Mutating a minibinder against CcmA

The target was the integral membrane protein CcmA from unclassified Nitrosomonadales.

Target sequence, possibly a single domain: MAFKRRKKFQLDTLIDEDMIIRGNTTLSGGIRVDGKIYGNLTVLGGEDGTLVMGENGIIKGNVIVHTAIIGGKITGNIKCLDYLEVHPNAVIKGDIVYNLIELHAGAKIDSKIRVFTKAEINKEIKISKIK

Starting binder: NLSDDEPPIIVVLPIGEKVFRVIIPASIPDETAQLIVKELLDIAENKELSDEEAEAKVRAVAEKYGLLLIESLKGEQ

Structure prediction before any mutation:
Amino acid sequence: MAFKRRKKFQLDTLIDEDMIIRGNTTLSGGIRVDGKIYGNLTVLGGEDGTLVMGENGIIKGNVIVHTAIIGGKITGNIKCLDYLEVHPNAVIKGDIVYNLIELHAGAKIDSKIRVFTKAEINKEIKISKIK
Amino acid sequence: NLSDDEPPIIVVLPIGEKVFRVIIPASIPDETAQLIVKELLDIAENKELSDEEAEAKVRAVAEKYGLLLIESLKGEQ
């Protein structure tokens, strides 16, 4: 059961269903996306940067986060440093680089899926920690 | 057995009253892991299978590749 220790997500930002963001977005903390983002999304805050996508959420661009729960549609590459959970109605097109991934049946994945190389994960951890 | 240095792919398959978790360890090459994921997701998407047939196919995939298979009941507290 080591993989099922789910913590509450602290969501600081909400992109509501009617919102459309064009351009690159960089945040810390947690974000819920129920609207549309056309551009890259980076959510790296300390070690807890979290993306939660609702079923109607759309992201067209590359995503870099620590933890992601994906219920919507992503077109672009995903780098998820800690934990990626893909829900049944999710649609992902683009490459997925993961550390730990849970794939729920029903998800549509037109993607190459690979684990971070040791060099890649070390580089991303170093960038997210200013030390 | 899993280790902190070899993170897995976990495929979650609700079938009937059960939830199956298939653990694909990182020791399996990426190309083979993607094939296993596709096989498992295709079983879940096949509307022509009964729950019993789908369960049998999931178990067969796990056996074929020597994978850990965990099953639980839906709604388990």

All structures here were computed models, and all binding outcomes were predictions drawn from them, not measurements.

(1) The first candidate carried p.Ile10Ala and p.Val12Thr in the binder's first strand. Ile10 had formed backbone hydrogen bonds with target Ile101 and Leu103, and Val12 with Leu103 and Ala105; their side chains lay against target Glu102 and His104, respectively. Following these mutations, the binder was predicted to bind more weakly. It could not be placed reliably, perhaps because smaller or more polar side chains gave the paired strands less support.

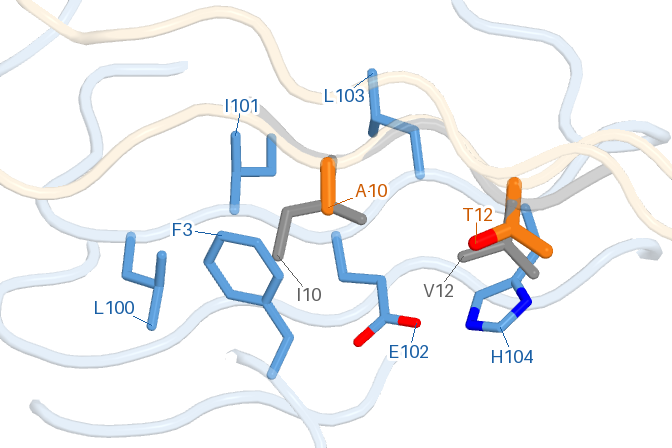
p.Ile10Ala and p.Val12Thr beside target Phe3 and Leu100 to His104, with old side chains gray, new ones orange and target residues blue. The close-ups each come from a single predicted structure, whose polar contacts are dashed; the text goes by what most predictions agree on, which may be fewer bonds.

(2) Mutations p.Leu2Met, in a loop, and p.Arg21Lys, in the second strand, replaced residues without lasting target contacts. For this variant, the modelled interface bound worse. Its position became uncertain, which the contacts did not explain.

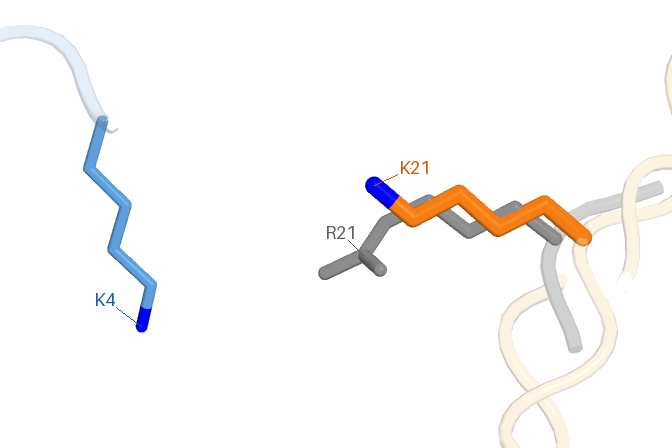
p.Arg21Lys with target Lys4.

(3) Next came p.Ala26Lys, at a loop position with no stable contact, and p.Asp30Asn, where the first helix rested on target Arg114. Introducing them was predicted to raise binding, and this candidate replaced the starting design as the incumbent. Lys26 grazed target Val115, Asn30 stayed against Arg114, and binder Val12 gained contact with target Glu102. Packing near Arg114 apparently did not require a negative charge, though neither mutation could be credited alone.

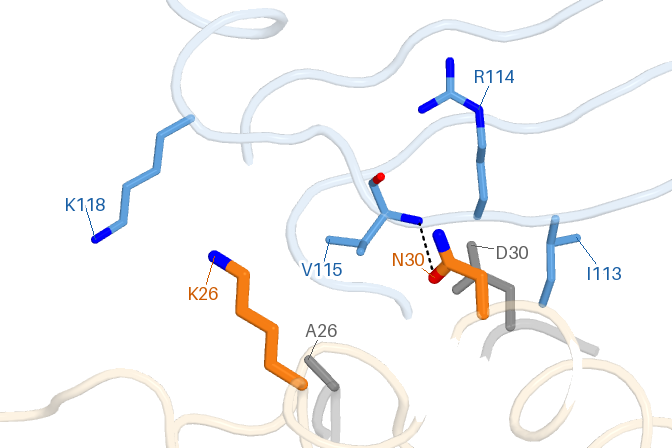
p.Asp30Asn and p.Ala26Lys with target Ile113, Arg114, Val115 and Lys118.

(4) Mutation p.Leu41Glu altered a first-helix residue that lay against target Ala105. It greatly weakened predicted binding. No dependable complex emerged, probably because a carboxylate was costly to bury against a nonpolar surface.

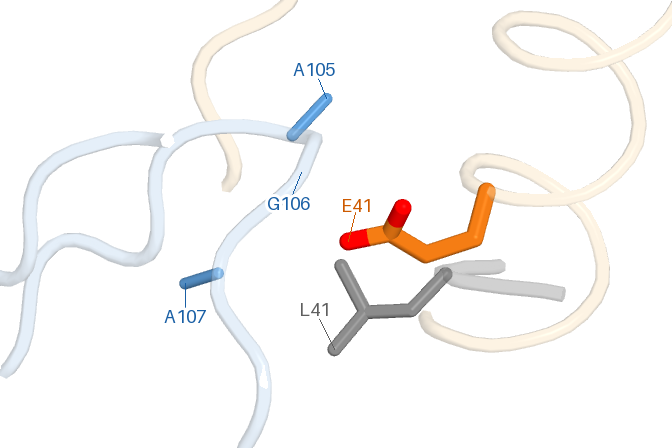
p.Leu41Glu with target Ala105, Gly106 and Ala107.

(5) Mutation p.Asn30Leu replaced the amide resting on target Arg114 with a hydrocarbon of similar size. It was a large loss for predicted binding. The binder had no convincing placement, suggesting that this site needed polarity as well as shape.

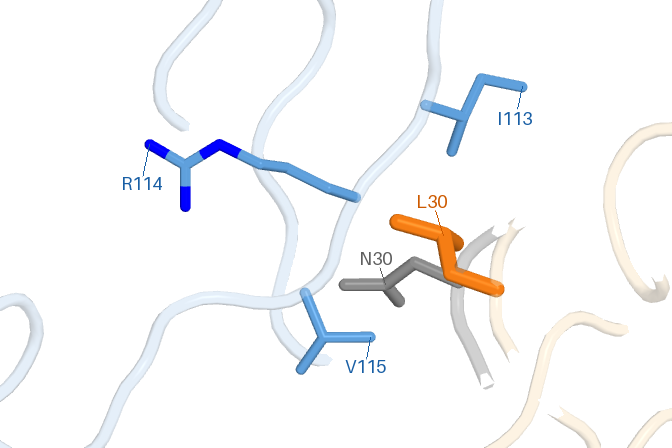
p.Asn30Leu with target Ile113, Arg114 and Val115.

(6) This candidate combined p.Ile9Met in the first strand with p.Ala44Gln in the first helix. Ile9 had nestled against target Tyr98 and Ile101, while Ala44 only brushed target Ala105. Following these mutations, the binder was expected to bind more weakly. Met9 kept both partners and Gln44 leaned on Ala105, but binder Ile10 lost a contact with target Phe3. Flexible methionine may have supported the strand less well than β-branched isoleucine.

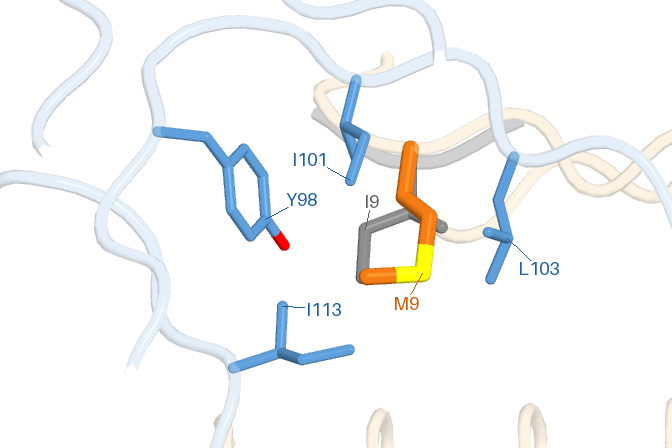
p.Ile9Met with target Tyr98, Ile101, Leu103 and Ile113.

(7) Mutations p.Leu41Phe and p.Glu45Ile lay one helical turn apart. Leu41 had contacted target Ala105, and Glu45 had skimmed Ala107. For this variant, the modelled interface bound better, and it became the incumbent. Phe41 spread across target Leu103, His104, Ala105 and Ala107, while Ile45 just reached Gly106. Binder Gln34 moved its hydrogen bond from the backbone of target Ser111 to that of Ile113. The ring's broader coverage was a plausible cause, although the mutations came together.

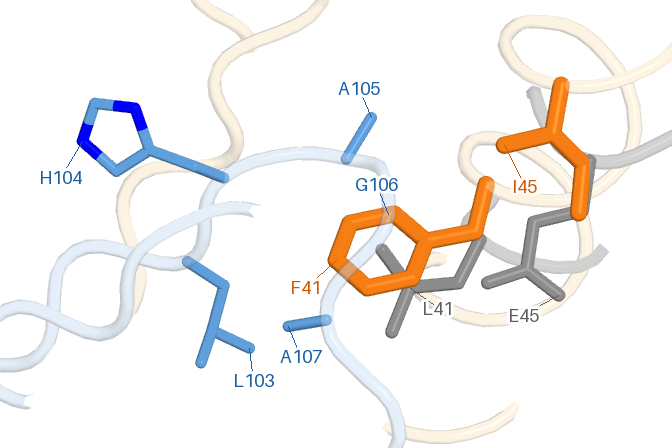
p.Leu41Phe and p.Glu45Ile with target Leu103 to Ala107.

(8) Mutation p.Phe41Tyr added a hydroxyl to the ring covering target Leu103, His104, Ala105 and Ala107. Introducing it was predicted to lower binding sharply. The model settled on no trustworthy arrangement, suggesting that the site poorly accommodated a polar tip.

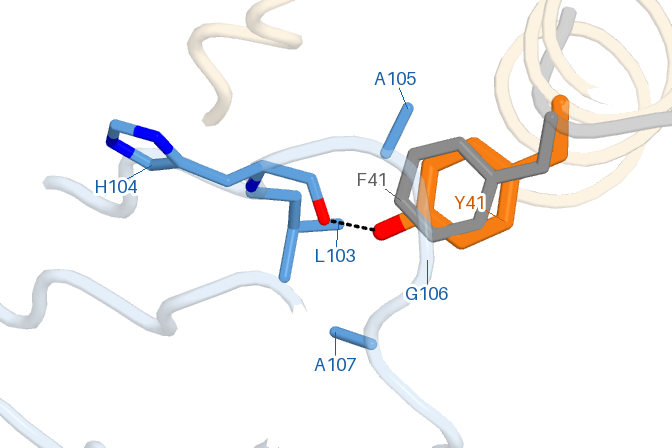
p.Phe41Tyr with target Leu103 to Ala107.

(9) Mutation p.Asn30Leu was tried on the newer incumbent, where Asn30 both touched target Arg114 and hydrogen-bonded to the Ile113 backbone. It greatly weakened predicted binding. Leu30 still met Arg114, but both its position and binder Gln34 lost their bonds to Ile113. These polar links seemingly outweighed the contacts that binder Pro7 gained with target Leu100 and Val115.

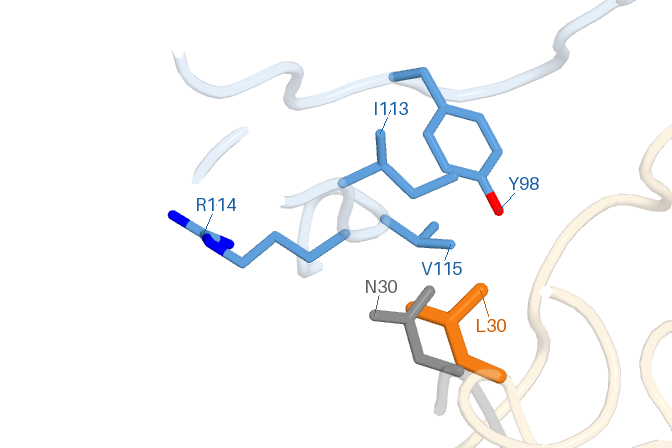
p.Asn30Leu with target Tyr98, Ile113, Arg114 and Val115.

(10) Mutation p.Ile23Leu, in the second strand, was paired with p.Ile45Phe. Ile23 had rested on target Phe3, and Ile45 had lightly touched target Gly106. The pair was a loss for predicted binding. Phe45 settled against target Ala105 and Gly106, but Leu23 no longer held Phe3, possibly giving up more than the new ring supplied.

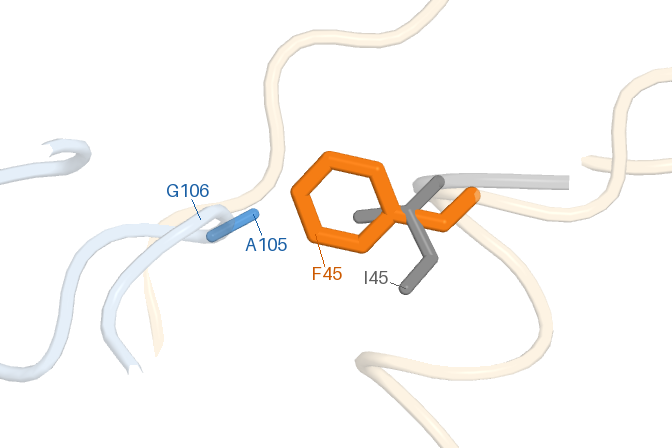
p.Ile45Phe with target Ala105 and Gly106.

(11) Mutations p.Val12Leu and p.Pro14Phe enlarged two first-strand residues. Val12 had touched target Glu102 and His104 and made backbone bonds with Leu103 and Ala105; Pro14 had grazed Ala105. Following these mutations, the binder was predicted to bind far more weakly. Leu12 lost the Glu102 contact and the Ala105 bond, and Phe14 found no lasting partner. Either mutation could have loosened this end of the strand pairing.

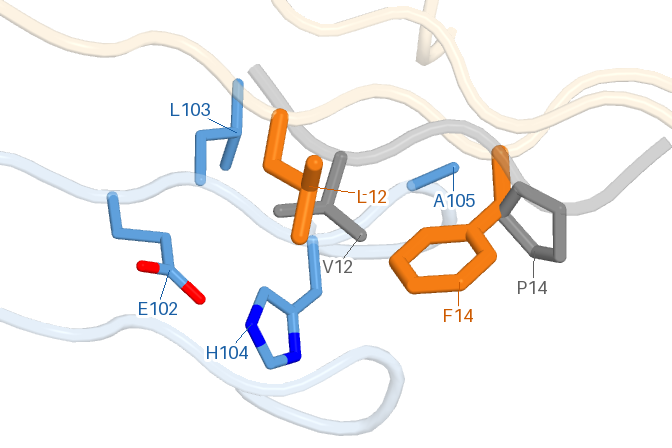
p.Val12Leu and p.Pro14Phe with target Glu102 to Ala105.

(12) Mutations p.Asn1Val and p.Gln77Met changed the binder's termini. Asn1 had no regular partner, and Gln77 only brushed target Lys4. For this variant, the modelled interface bound about the same, and the incumbent stayed. Val1 remained free and Met77 lay against Lys4, a contact probably too peripheral to matter.

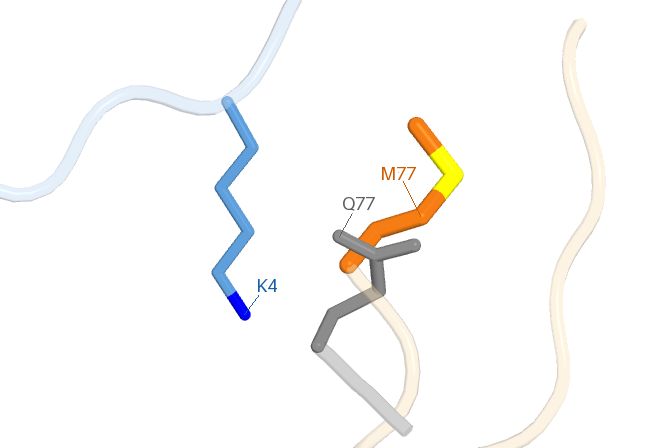
p.Gln77Met with target Lys4.

(13) Here p.Phe41Tyr accompanied p.Leu68Gln. Phe41 had covered the target patch around Ala105, and loop residue Leu68 had touched target Phe3. Introducing both was predicted to lower binding greatly. Tyr41 hydrogen-bonded to the target's His104 backbone and still touched His104 and Ala105, but lost Leu103 and Ala107; Gln68 let go of Phe3. The new bond apparently could not repay the lost nonpolar packing.

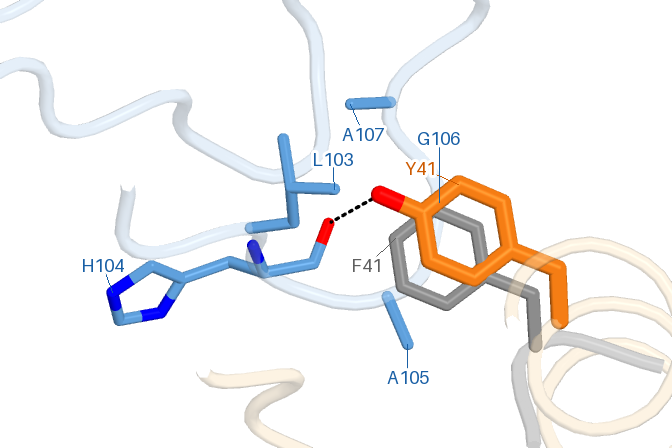
p.Phe41Tyr with target Leu103 to Ala107.

(14) Mutations p.Val12Ile and p.Lys26Arg were both conservative. Val12 had lain against target Glu102 and His104, and Lys26 had skimmed target Val115. Together they weakened predicted binding. Ile12 kept both backbone bonds but lost Glu102, Arg26 pressed on Val115, and binder Gln34 gained a bond to the target's Ser111 backbone. As with leucine, a larger residue 12 may have fitted less well, though neither was tested alone.

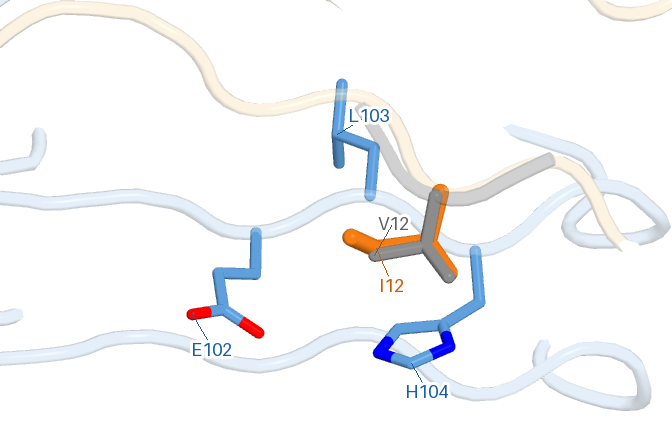
p.Val12Ile with target Glu102, Leu103 and His104.

(15) This candidate joined p.Asn30Leu to p.Leu68Ile. Asn30 had engaged target Arg114 and the Ile113 backbone, and Leu68 had rested on target Phe3. The pair was a loss for predicted binding. Leu30 kept Arg114 without the hydrogen bond, Ile68 lost Phe3, and binder Glu6 reached target Val115. The missing bond again offered a likely reason, but why the drop was smaller than with p.Asn30Leu alone was unclear.

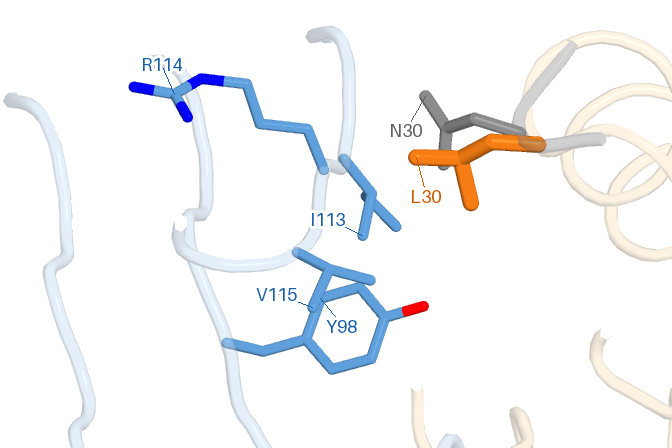
p.Asn30Leu with target Tyr98, Ile113, Arg114 and Val115.

(16) Mutation p.Phe41Met put a flexible nonpolar chain in place of the ring on target Leu103, His104, Ala105 and Ala107. Following it, the binder was expected to bind more weakly. Met41 retained only Leu103 and Ala105. This single change suggested that the ring's breadth mattered in addition to its hydrophobicity.

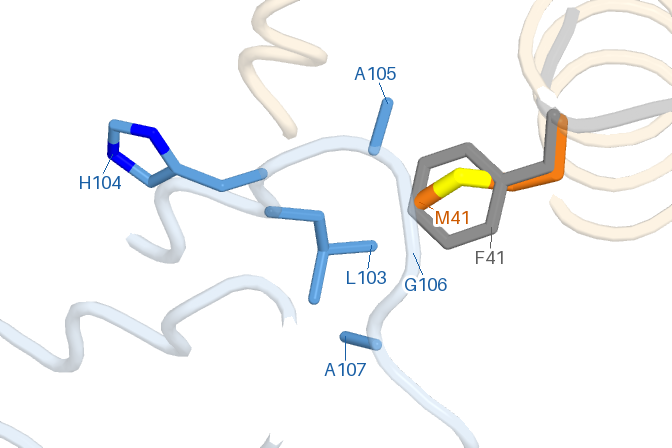
p.Phe41Met with target Leu103 to Ala107.

(17) Mutation p.Pro7Val changed a loop residue that lay against target Phe3. For this variant, the modelled interface bound essentially no differently, and the incumbent was kept. Val7 made glancing contacts with target Phe3 and Leu100, while binder Arg21 formed a salt bridge with target Glu102. Looser packing and the new ion pair may have cancelled out.

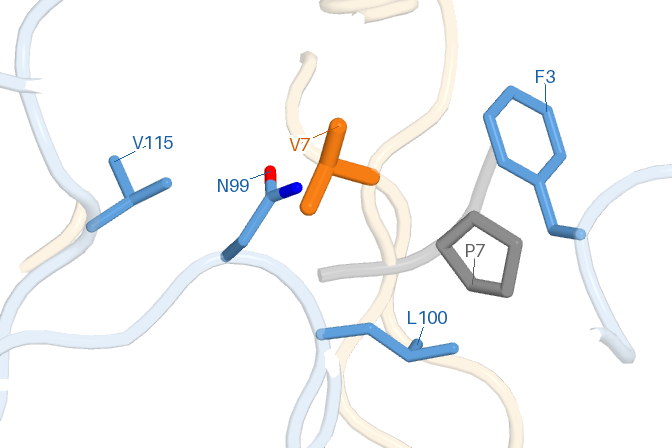
p.Pro7Val with target Phe3, Asn99, Leu100 and Val115, the old binder overlaid on the new pose.

(18) Mutations p.Asn1Gln and p.Gln34Ile came together. Asn1 had no stable partner, whereas first-helix Gln34 leaned on target Ile113 and hydrogen-bonded to its backbone. Introducing them was predicted to lower binding. Neither new residue held the target, and binder Asn30 lost its contact with target Arg114. Isoleucine, shorter and without an amide, probably could not anchor the helix there.

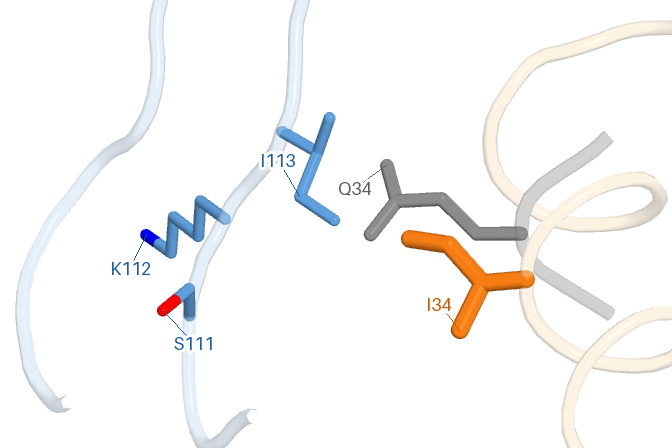
p.Gln34Ile with target Ser111, Lys112 and Ile113.

(19) Mutation p.Pro8Gln altered a first-strand residue that touched target Tyr98 and made a backbone bond with Ile101. It greatly improved predicted binding and gave a new incumbent. Gln8 kept the backbone bond, hydrogen-bonded to Tyr98 and reached target Val115. Binder Pro7 gained contact with target Leu100, and binder Lys26 bonded to target Asn99. The long amide side chain likely supplied reach and hydrogen bonding that proline could not.

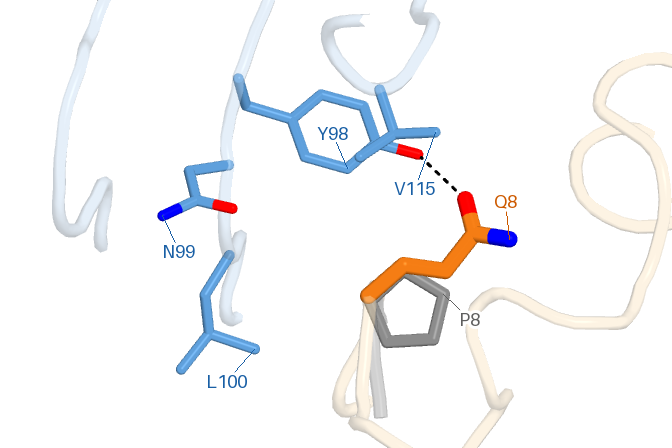
p.Pro8Gln with target Tyr98, Asn99, Leu100 and Val115.

Candidate 19 was the best design overall, carrying p.Pro8Gln, p.Ala26Lys, p.Asp30Asn, p.Leu41Phe and p.Glu45Ile. Its interface was modelled with confidence, and its predicted binding far exceeded that of the start.

Final binder: NLSDDEPQIIVVLPIGEKVFRVIIPKSIPNETAQLIVKELFDIAINKELSDEEAEAKVRAVAEKYGLLLIESLKGEQ

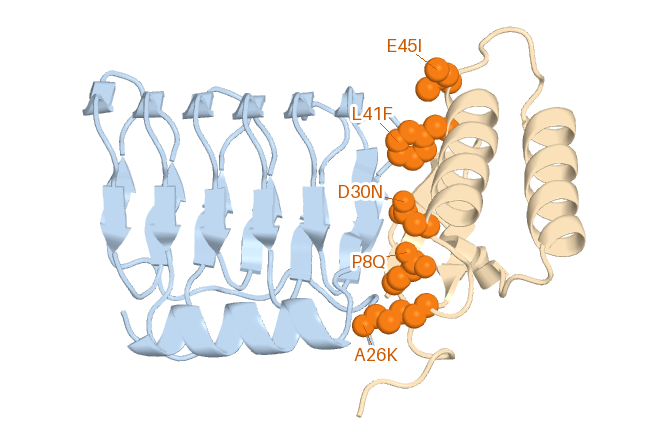
The final complex, with the target pale blue, the binder pale orange and side chains that differ from the start shown as orange spheres.

The predictions favored a binder strand paired with target Ile101 to Ala105, with glutamine at binder position 8 to engage target Tyr98, and β-branched, nonpolar Ile9, Ile10 and Val12. Every candidate that changed those last three fared worse, though always alongside a second mutation.

On the binder's helix, the models preferred phenylalanine at 41, over target Leu103 to Ala107, with Val37 also meeting Leu103. Amides suited positions 30 and 34: in the final model, Asn30 rested on target Arg114 and Gln34 bonded to the target's Ile113 backbone. Binder Lys26 added contacts with target Asn99 and Val115, whereas changing both termini together made little difference.

The predictions argued against a charge, a hydroxyl or a narrower chain at binder position 41, and against leucine at 30. More tentatively, they disfavored isoleucine at 34 and mutations at 23 or 68 that gave up contact with target Phe3.